The target is the ribonuclease P protein component from Gammaproteobacteria.

Target sequence: MKKFPNEFGRSRKMTEGDDFKSTIIKGDRQNFSNFSLYSYPNYIGRARLGISVSRKVSKKAVIRNQLKRIVRETFRTRAGRLQAVDCFFKFRPTKYVPNRLLIKQELIESFSKLENTKPSRGY

Starting binder sequence: PPESEERAAEYYRLELLLAVILGDEEAALSIARKAAAAAKKSPTEVMREIVERSEEIKTPEDLERLLQ

Structure prediction before any mutation:
């Protein structure tokens, strides 16, 4: 069996609320109907992921965890294409129940833009 | 197979709507690219429109009206 790298260990994880403030304040922002993506270069040497899904999106923890899982899975398969960037996904409530297909399409676009855009230097 | 750009856009949007309703994620993501190209929109914009429309299809009768 082929050995897969550990795509979501501690070195690739940002904790909610603590690591994300610098990214939100300084970073670039992409807006989608289900979430915003904030991104900012880091000096850690690899892409890192943070996810926020508040109870306003859903009171059911199962649903909030499903949304986080979709983001983590997409990040895991695409992280090798990213430069050293911190990525923070902040979900927001919408008119309809969160739709897995729309969210997955929005994630594909958001990561594609990161992969094709060289972050500006922090000067 | 569609005979014009306008008919192609309508055709792929119906195919996408059906894939979304049936829950065929791989087909839906693939068809979204075709529908986007035909409509000269982004795949995300097309998917958003179709998912919103799909929320109004709740019964087999709604689906039958759509196919007419």
């Amino acid at each position: 069996m082929k050995k897969f790298p550990n795509e979501f260990g501690r070195s690739r994880k940002m904790t909610e609320g603590d690591d994300f403030k610098s990214t939100i304040i300084k970073g670039d922002r992409q807006n989608f109907s289900n979430f915003s993506l904030y991104s900012y270069p880091n000096y850690i040497g690899r892409a890192r992921l943070g996810i926020s899904v508040s109870r306003k999106v859903s009171k059911k923890a199962v649903i909030r965890n499903q949304l986080k899982r979709i983001v983590r899975e997409t990040f895991r398969t695409r992280a090798g294409r990213l430069q050293a960037v911190d990525c923070f996904f902040k979900f927001r409530p919408t008119k309809y129940v969160p739709n897995r297909l729309l969210i997955k399409q929005e994630l594909i676009e958001s990561f594609s833009k990161l992969e094709n855009t060289k972050p500006s230097r922090g000067y | 197979p569609p005979e014009s750009e306008e008919r192609a856009a309508e055709y792929y949007r119906l195919e996408l709507l059906l894939a979304v309703i049936l829950g065929d994620e791989e087909a839906a993501l693939s068809i979204a690219r075709k529908a986007a190209a035909a409509a000269k929109k982004s795949p995300t914009e097309v998917m958003r429109e179709i998912v919103e429309r799909s929320e109004e299809i709740k019964t087999p009768e709604d689906l039958e009206r759509l196919l007419q």

Every structure and every change in binding described here was computed by a model; none of it was measured in an experiment.

## Round 1: E6->R and E55->Y

Two binder substitutions were made together, E6->R in helix 1 and E55->Y in helix 3. The pair was predicted to bind better than the starting design and became the current lead. The start had no reliable modelled pose, so what E55 did there is unknown. In the new pose, Y55 lay against the target's Y96 and its side chain hydrogen-bonded to the backbone of the target's V97. R6 held no lasting contact with the target. The likely inference is that an aromatic ring with a hydroxyl suits this loop better than a charged carboxylate, though the two substitutions were not separated.

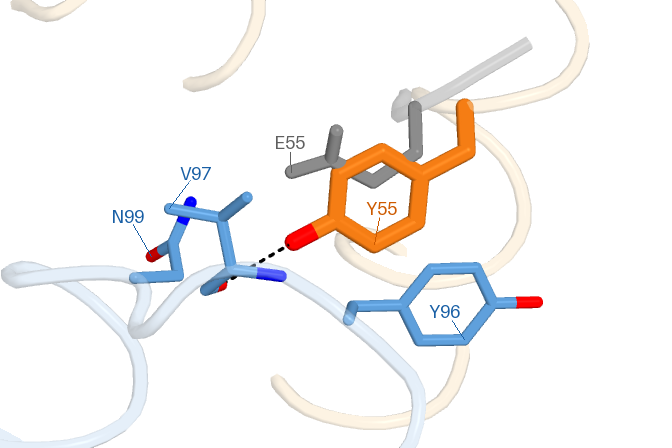
E55->Y in close-up, with the old side chain in gray, the new one in orange and the target's Y96, V97 and N99 in blue. Here and below, any dashes link polar atoms that lie close in one sampled model; the text goes by what most predictions agree on, which may be fewer bonds.

## Round 2: L29->Q and Y55->K

Next came L29->Q in helix 2 and Y55->K in helix 3 of the binder. Predicted affinity decreased greatly, and the current lead stayed. In that lead, L29 nestled against the target's K104, Q105 and I108, while Y55 held Y96 and the V97 backbone. The model found no dependable pose for the variant, so no replacement contacts can be read. Both changes swapped a largely nonpolar surface for a polar or charged one, which probably suited these contacts poorly; the share of each is unknown.

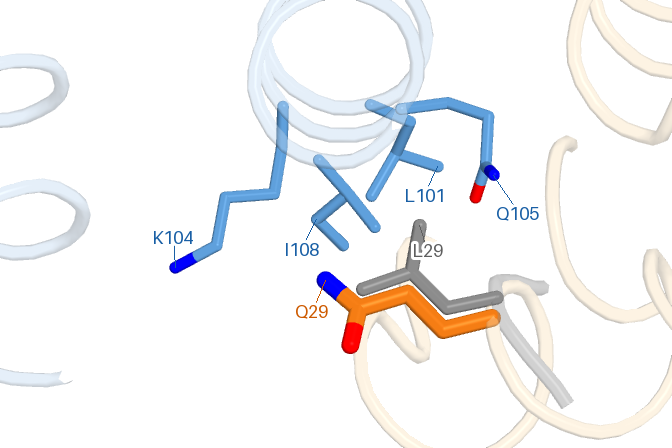
L29->Q in close-up, with the target's L101, K104, Q105 and I108.

## Round 3: E25->L and V51->I

This round joined E25->L in helix 2 to V51->I in helix 3. The variant was predicted to bind much worse than the current lead, which was kept. Before the change, the binder's E25 formed a salt bridge with the target's R100 and touched L101, and V51 sat against N99. Afterward the modelled pose was too uncertain to show what either new side chain did. Leucine has no charge with which to answer R100, a plausible part of the loss, but the pair leaves the blame undivided.

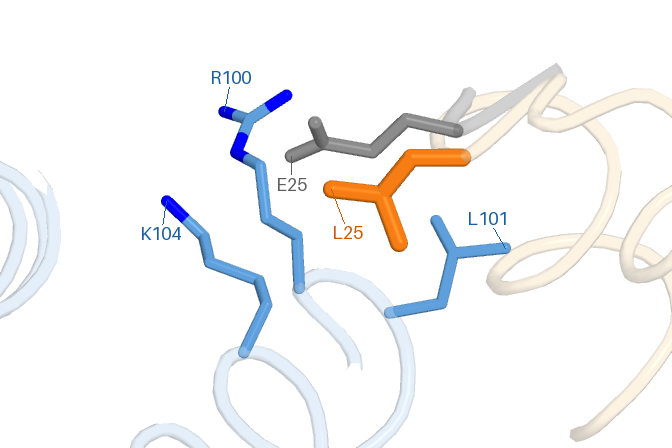
E25->L laid onto the earlier design's pose, with the target's R100, L101 and K104.

## Round 4: L29->I and A32->G

Both substitutions fell in the binder's helix 2: L29->I and A32->G. Predicted affinity dropped by a large margin, so the current lead did not change. L29 had been in contact with the target's K104, Q105 and I108, whereas A32 only grazed Q105. No trustworthy pose emerged for the variant. Isoleucine is as greasy as leucine but branched differently, so shape may matter here as well as oiliness. Glycine also tends to loosen a helix, and the round cannot tell the two effects apart.

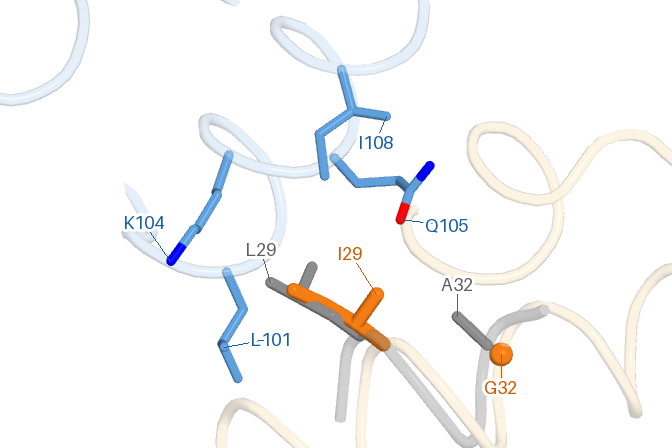
L29->I and A32->G in close-up, with the target's L101, K104, Q105 and I108.

## Round 5: P43->G and Y55->S

Here P43->G, at the start of the binder's helix 3, was paired with Y55->S farther along it. The model expected far weaker binding, and the current lead stood. P43 had made only a glancing contact with the target's Q105; Y55 had the fuller role, against Y96 and bonded to the V97 backbone. The variant's pose could not be trusted. Serine keeps a hydroxyl but has no ring to lay against Y96, which may explain part of the drop. P43->G was not tested alone.

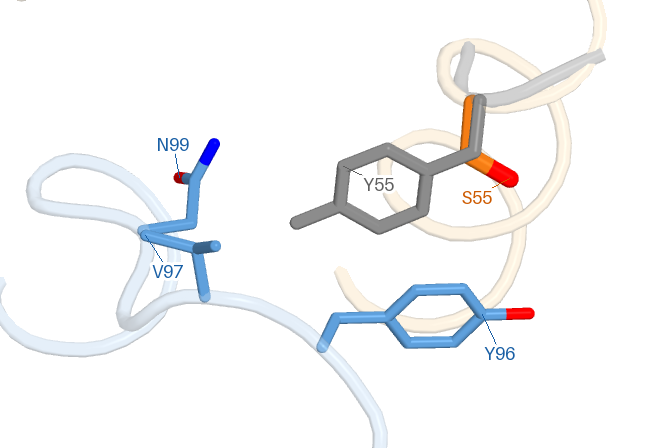
Y55->S laid onto the earlier design's pose, with the target's Y96, V97 and N99.

## Round 6: V51->I

A single substitution was made in the binder's helix 3, V51->I. It was predicted to bind far worse, and the current lead was retained. V51 had rested against the target's N99, and with isoleucine the model no longer settled on a clear pose. Since nothing else changed, the predicted loss belongs to this substitution. Isoleucine is just one carbon larger than valine, so the inference is that there is little spare room at this position.

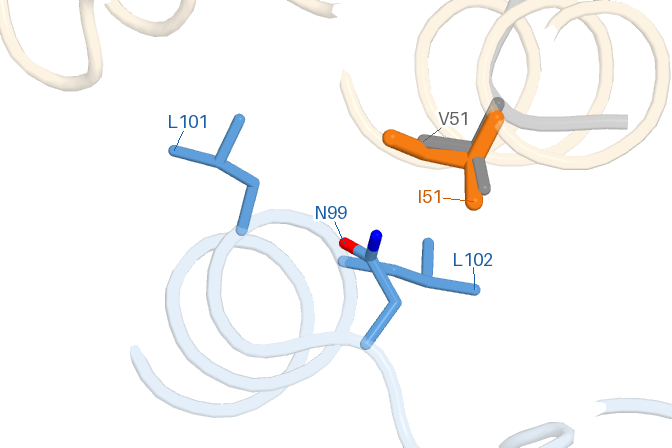
V51->I in close-up, with the target's N99, L101 and L102.

## Round 7: M47->R and R48->L

Neighboring residues in the binder's helix 3 were replaced, M47->R and R48->L. Predicted affinity fell sharply; the current lead remained in place. M47 had covered the target's L101, L102 and Q105, and R48 had also lain along L102. The new pose was not reliable enough to show any contacts. Putting a charge where methionine had met two leucines is a reasonable suspect, but R48->L changed at the same time and may have contributed.

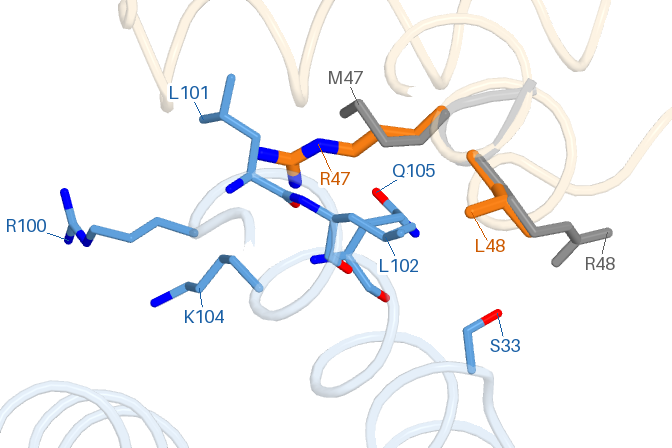
M47->R and R48->L laid onto the earlier design's pose, with the target's S33, R100, L101, L102, K104 and Q105.

## Round 8: S42->Q and Y55->F

S42->Q, in the loop before the binder's helix 3, was combined with Y55->F within that helix. The result was a large predicted loss of affinity, and the current lead carried on. S42 had just brushed the target's E109, while Y55 had met Y96 and hydrogen-bonded to the V97 backbone. No firm pose was modelled for the variant. Phenylalanine keeps the ring but lacks the hydroxyl, so it cannot make that hydrogen bond. This may have mattered, though S42->Q clouds the reading.

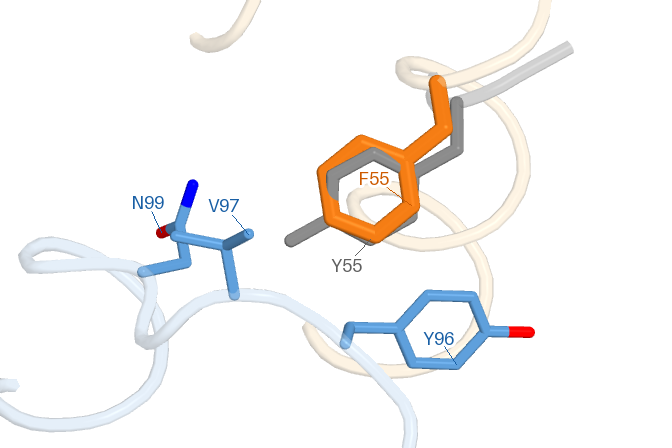
Y55->F in close-up, with the target's Y96, V97 and N99.

## Round 9: V51->A

The binder's V51 was changed by itself, this time V51->A. The model predicted much worse binding, leaving the current lead as it was. Valine had touched the target's N99; with alanine, the pose became too doubtful to interpret. Alanine is smaller and probably fills less of the space beside N99. As isoleucine, slightly larger, had also been predicted to do much worse alone, valine's size appears to suit this spot.

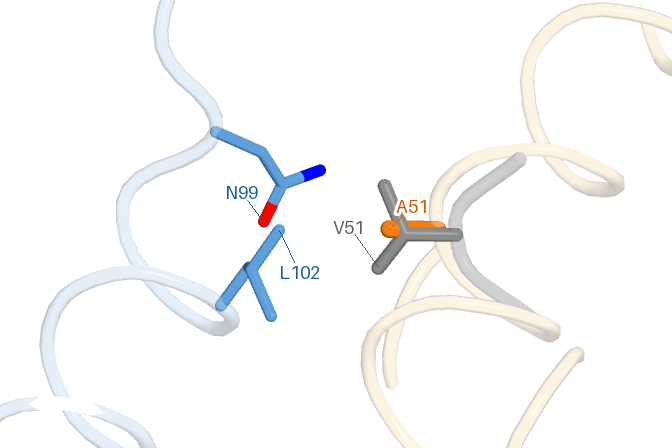
V51->A in close-up, with the target's N99 and L102.

## Round 10: A28->M and L29->V

Two adjacent residues of the binder's helix 2 were replaced, A28->M and L29->V. This variant was predicted to bind far worse, so the current lead was not replaced. A28 had rested on the target's L101, and L29 on K104, Q105 and I108. The model gave no dependable pose in return. One side chain grew while its neighbor shrank, which may have upset a close fit against the target helix, but the round does not show which change weighed more.

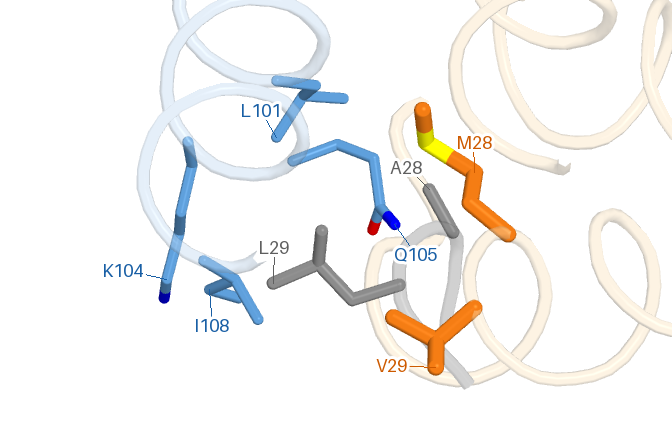
L29->V and A28->M in close-up, with the target's L101, K104, Q105 and I108.

## Round 11: L29->A and Y55->P

L29->A in the binder's helix 2 was tried with Y55->P in helix 3. Predicted affinity decreased by a wide margin, and the current lead held. The substitutions replaced two contact residues at once: L29, against the target's K104, Q105 and I108, and Y55, against Y96 and the V97 backbone. The variant had no pose worth reading. Both new side chains are smaller and offer less surface to the target, a likely contributor whose two parts cannot be separated.

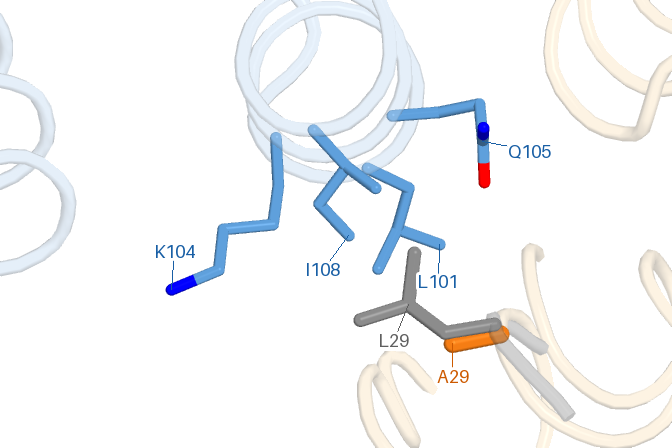
L29->A laid onto the earlier design's pose, with the target's L101, K104, Q105 and I108.

## Round 12: T44->R and Y55->F

Both substitutions were in the binder's helix 3, T44->R and Y55->F. The variant was predicted to bind far worse than the current lead, which stayed. T44 had sat against the target's E106 and hydrogen-bonded to E109; Y55 had its usual place at Y96 and V97. With both changed, the modelled pose was unreliable. Arginine's positive charge might have been expected to suit two glutamates, so charge does not explain the result. Its much greater bulk might, but Y55->F was present too.

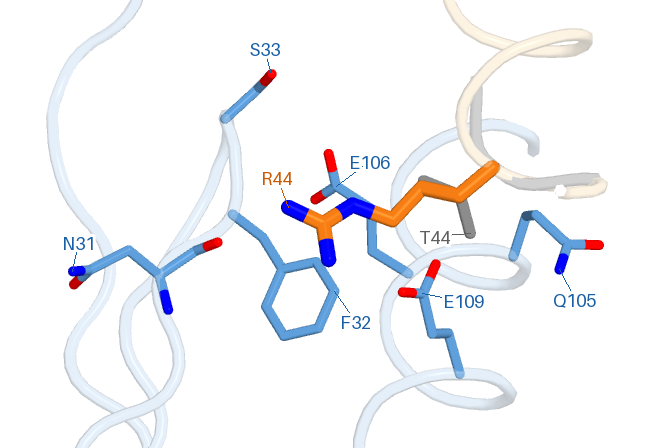
T44->R laid onto the earlier design's pose, with the target's N31, F32, S33, Q105, E106 and E109.

## Round 13: I31->G

One residue in the binder's helix 2 was replaced, I31->G. Predicted affinity increased greatly, and this variant became the current lead. Neither the old isoleucine nor the new glycine had a lasting contact with the target. The contacts at this position therefore do not explain the gain. It is all the more surprising because glycine usually makes a helix more flexible. As the only change, I31->G can be credited with the predicted improvement, but its cause remains open.

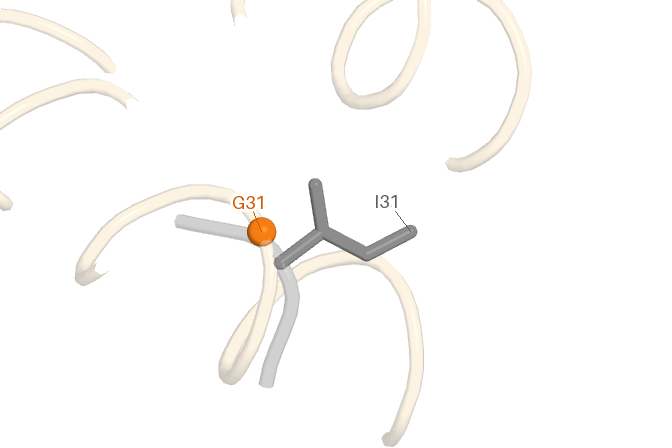
I31->G in close-up, with no target residue near enough to be drawn.

## Round 14: E25->K and R48->E

Charges were reversed at two binder positions, E25->K in helix 2 and R48->E in helix 3. The model predicted a large drop in affinity, and the round 13 design remained the current lead. There, E25 bridged to both R100 and K104 of the target and touched L101, while R48 lay against L102. No reliable pose followed the reversal. A lysine at 25 would face two like charges, so repulsion is a likely factor; R48->E may have added to it.

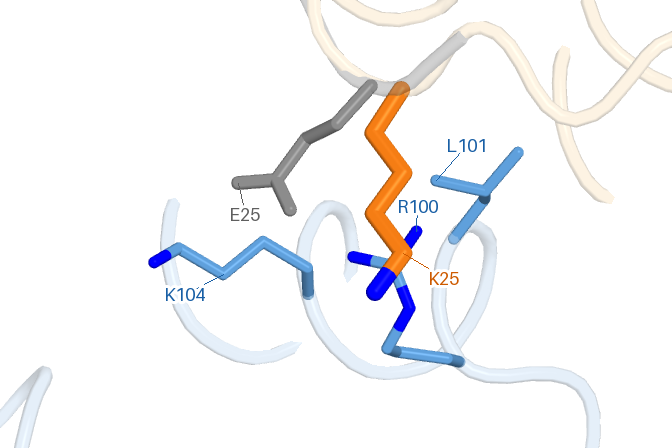
E25->K laid onto the earlier design's pose, with the target's R100, L101 and K104.

## Round 15: E15->R and G23->D

E15->R in the binder's helix 1 was joined with G23->D in the loop between helices 1 and 2. The pair was predicted to bind better, and it became the current lead. G23 had only skimmed the target's R100 and L101; D23 formed a salt bridge with R100. Position 15 had no steady contact with the target before or after. The new pairing of opposite charges probably helped, although E15->R was never tested apart from it.

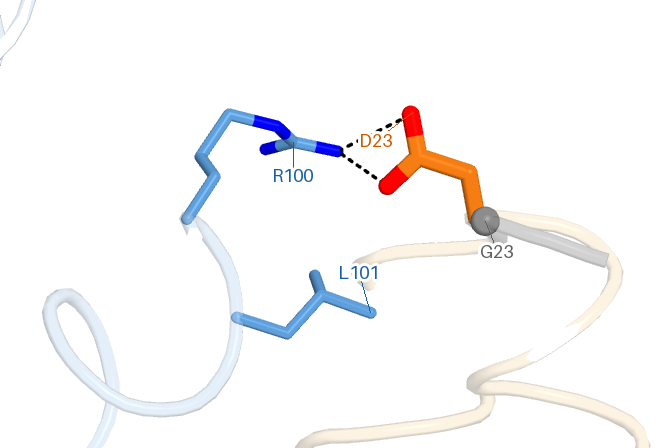
G23->D in close-up, with the target's R100 and L101.

## Round 16: V51->M and Y55->T

Two more helix 3 residues of the binder were replaced, V51->M and Y55->T. Predicted binding was far worse, and the current lead was unchanged. This time the variant's contacts could be read. M51 still met the target's N99 and L102, as V51 had, but T55 kept no steady contact where Y55 had held Y96 and the V97 backbone. T44 also lost its hydrogen bond to Q105, and R48 its contact with L102. The missing aromatic ring at 55 looks the likelier problem, though V51->M cannot be cleared.

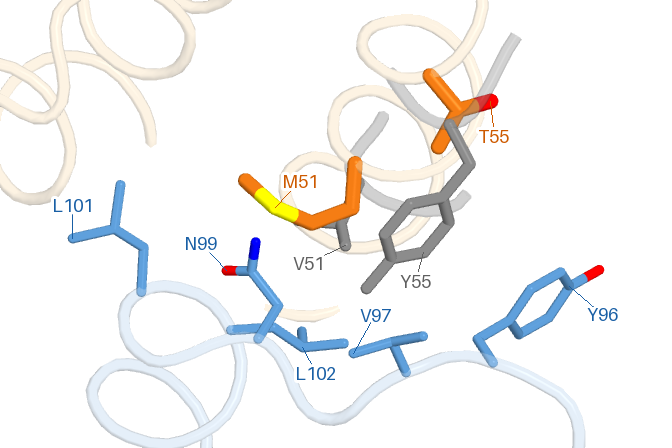
V51->M and Y55->T in close-up, with the target's Y96, V97, N99, L101 and L102.

## Round 17: D23->L and R48->S

The binder's loop residue D23 was changed to leucine, D23->L, alongside R48->S in helix 3. The variant was predicted to bind worse, though not by the wide margin of many other rounds, and the current lead was kept. D23's salt bridge with the target's R100 gave way to a faint touch on L101, and S48 only grazed L102 where R48 had lain along it. Leucine cannot pair with a positive charge, and serine is much shorter than arginine; either could account for the loss.

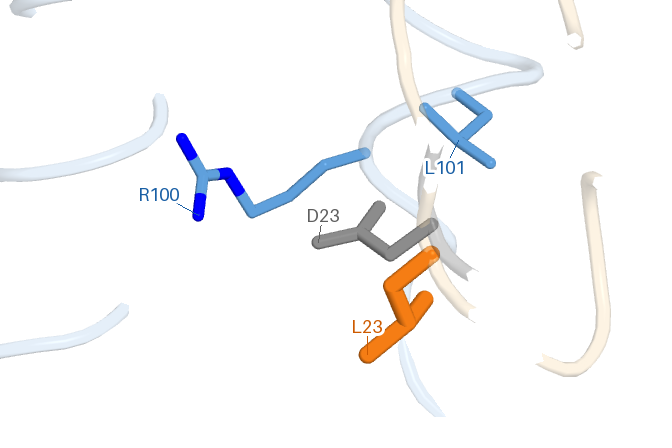
D23->L in close-up, with the target's R100 and L101.

## Round 18: T44->Y and Y55->L

In the binder's helix 3, T44->Y was combined with Y55->L. Predicted affinity was far lower, and the current lead stayed in place. T44 had hydrogen-bonded to the target's Q105 and E109 and sat against E106; Y55 had met Y96 and the V97 backbone. The variant yielded no clear pose. Tyrosine is far bulkier than threonine, and leucine has neither ring nor hydroxyl, so both positions are suspects and neither can be singled out.

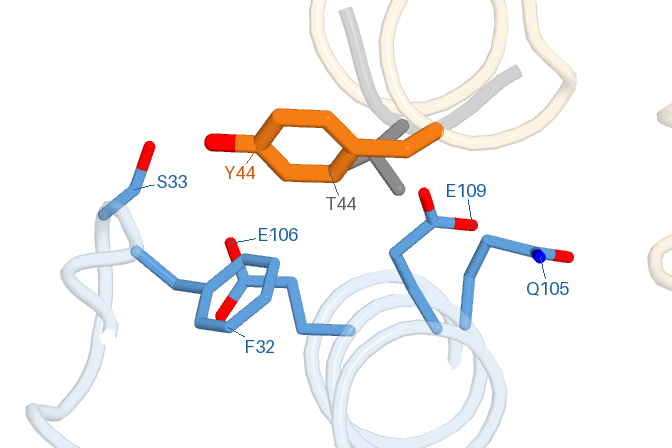
T44->Y in close-up, with the target's F32, S33, Q105, E106 and E109.

## Round 19: A28->V

A single substitution was made in the binder's helix 2, A28->V. It was predicted to bind far worse, and the current lead was not displaced. V28 still touched the target's L101, as A28 had, and E25 gained a contact with K104. Around them, however, V20 lost its contact with L101, and L29 lost K104 and Q105. The extra bulk of valine may have disturbed these neighbors, since the contact at position 28 itself survived.

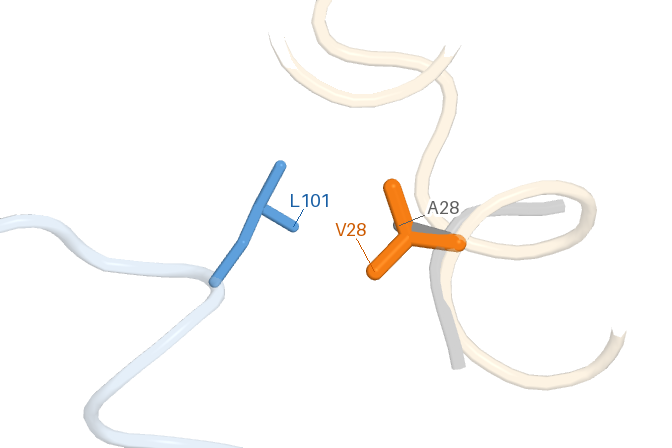
A28->V in close-up, with the target's L101.

## The final design

The best design was the one from round 15, carrying E6->R, E15->R, G23->D, I31->G and E55->Y. It was predicted to bind far better than the start, with a confident modelled interface.

Final binder sequence: PPESERRAAEYYRLRLLLAVILDDEEAALSGARKAAAAAKKSPTEVMREIVERSYEIKTPEDLERLLQ

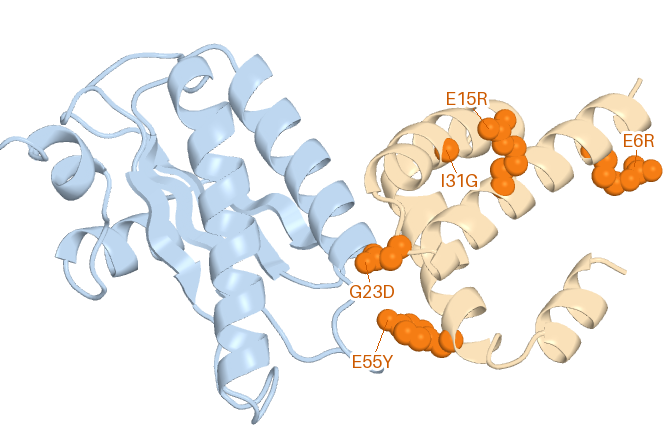
The whole final complex, with the target in pale blue, the binder in pale orange and the side chains that differ from the start as orange spheres.

## What this target wants from a binder

The predictions favor a binder that lays helices 2 and 3 along the target's helix from R100 to E109 and reaches the loop at Y96 to N99. Near R100, they favor negative charge: D23 and E25 both pair with it, and the variants that removed or reversed these charges did worse, always with another substitution present.

Along the helix, the modelled contacts call for fitted, mostly nonpolar side chains. A28 should stay small, as valine alone was predicted to be much worse. Leucine at 29 outlasted glutamine, isoleucine, valine and alanine, though each was tested with a partner. M47 and R48 cover L102, but their separate value is unsettled. T44 offers a compact, polar contact to Q105, E106 and E109; arginine and tyrosine there fared badly, again in pairs.

At the loop, valine at 51 has the clearest support: isoleucine and alanine each failed to match it in the predictions when changed alone. Tyrosine at 55 combines a ring for Y96 with a hydroxyl for the V97 backbone, and no pair that replaced it was predicted to do as well.

The predictions advise against bulk at 28, changes of size at 51 and positive charge at 25. They also leave a caution: I31->G brought a large predicted gain without touching the target, so contacts alone do not tell the whole story.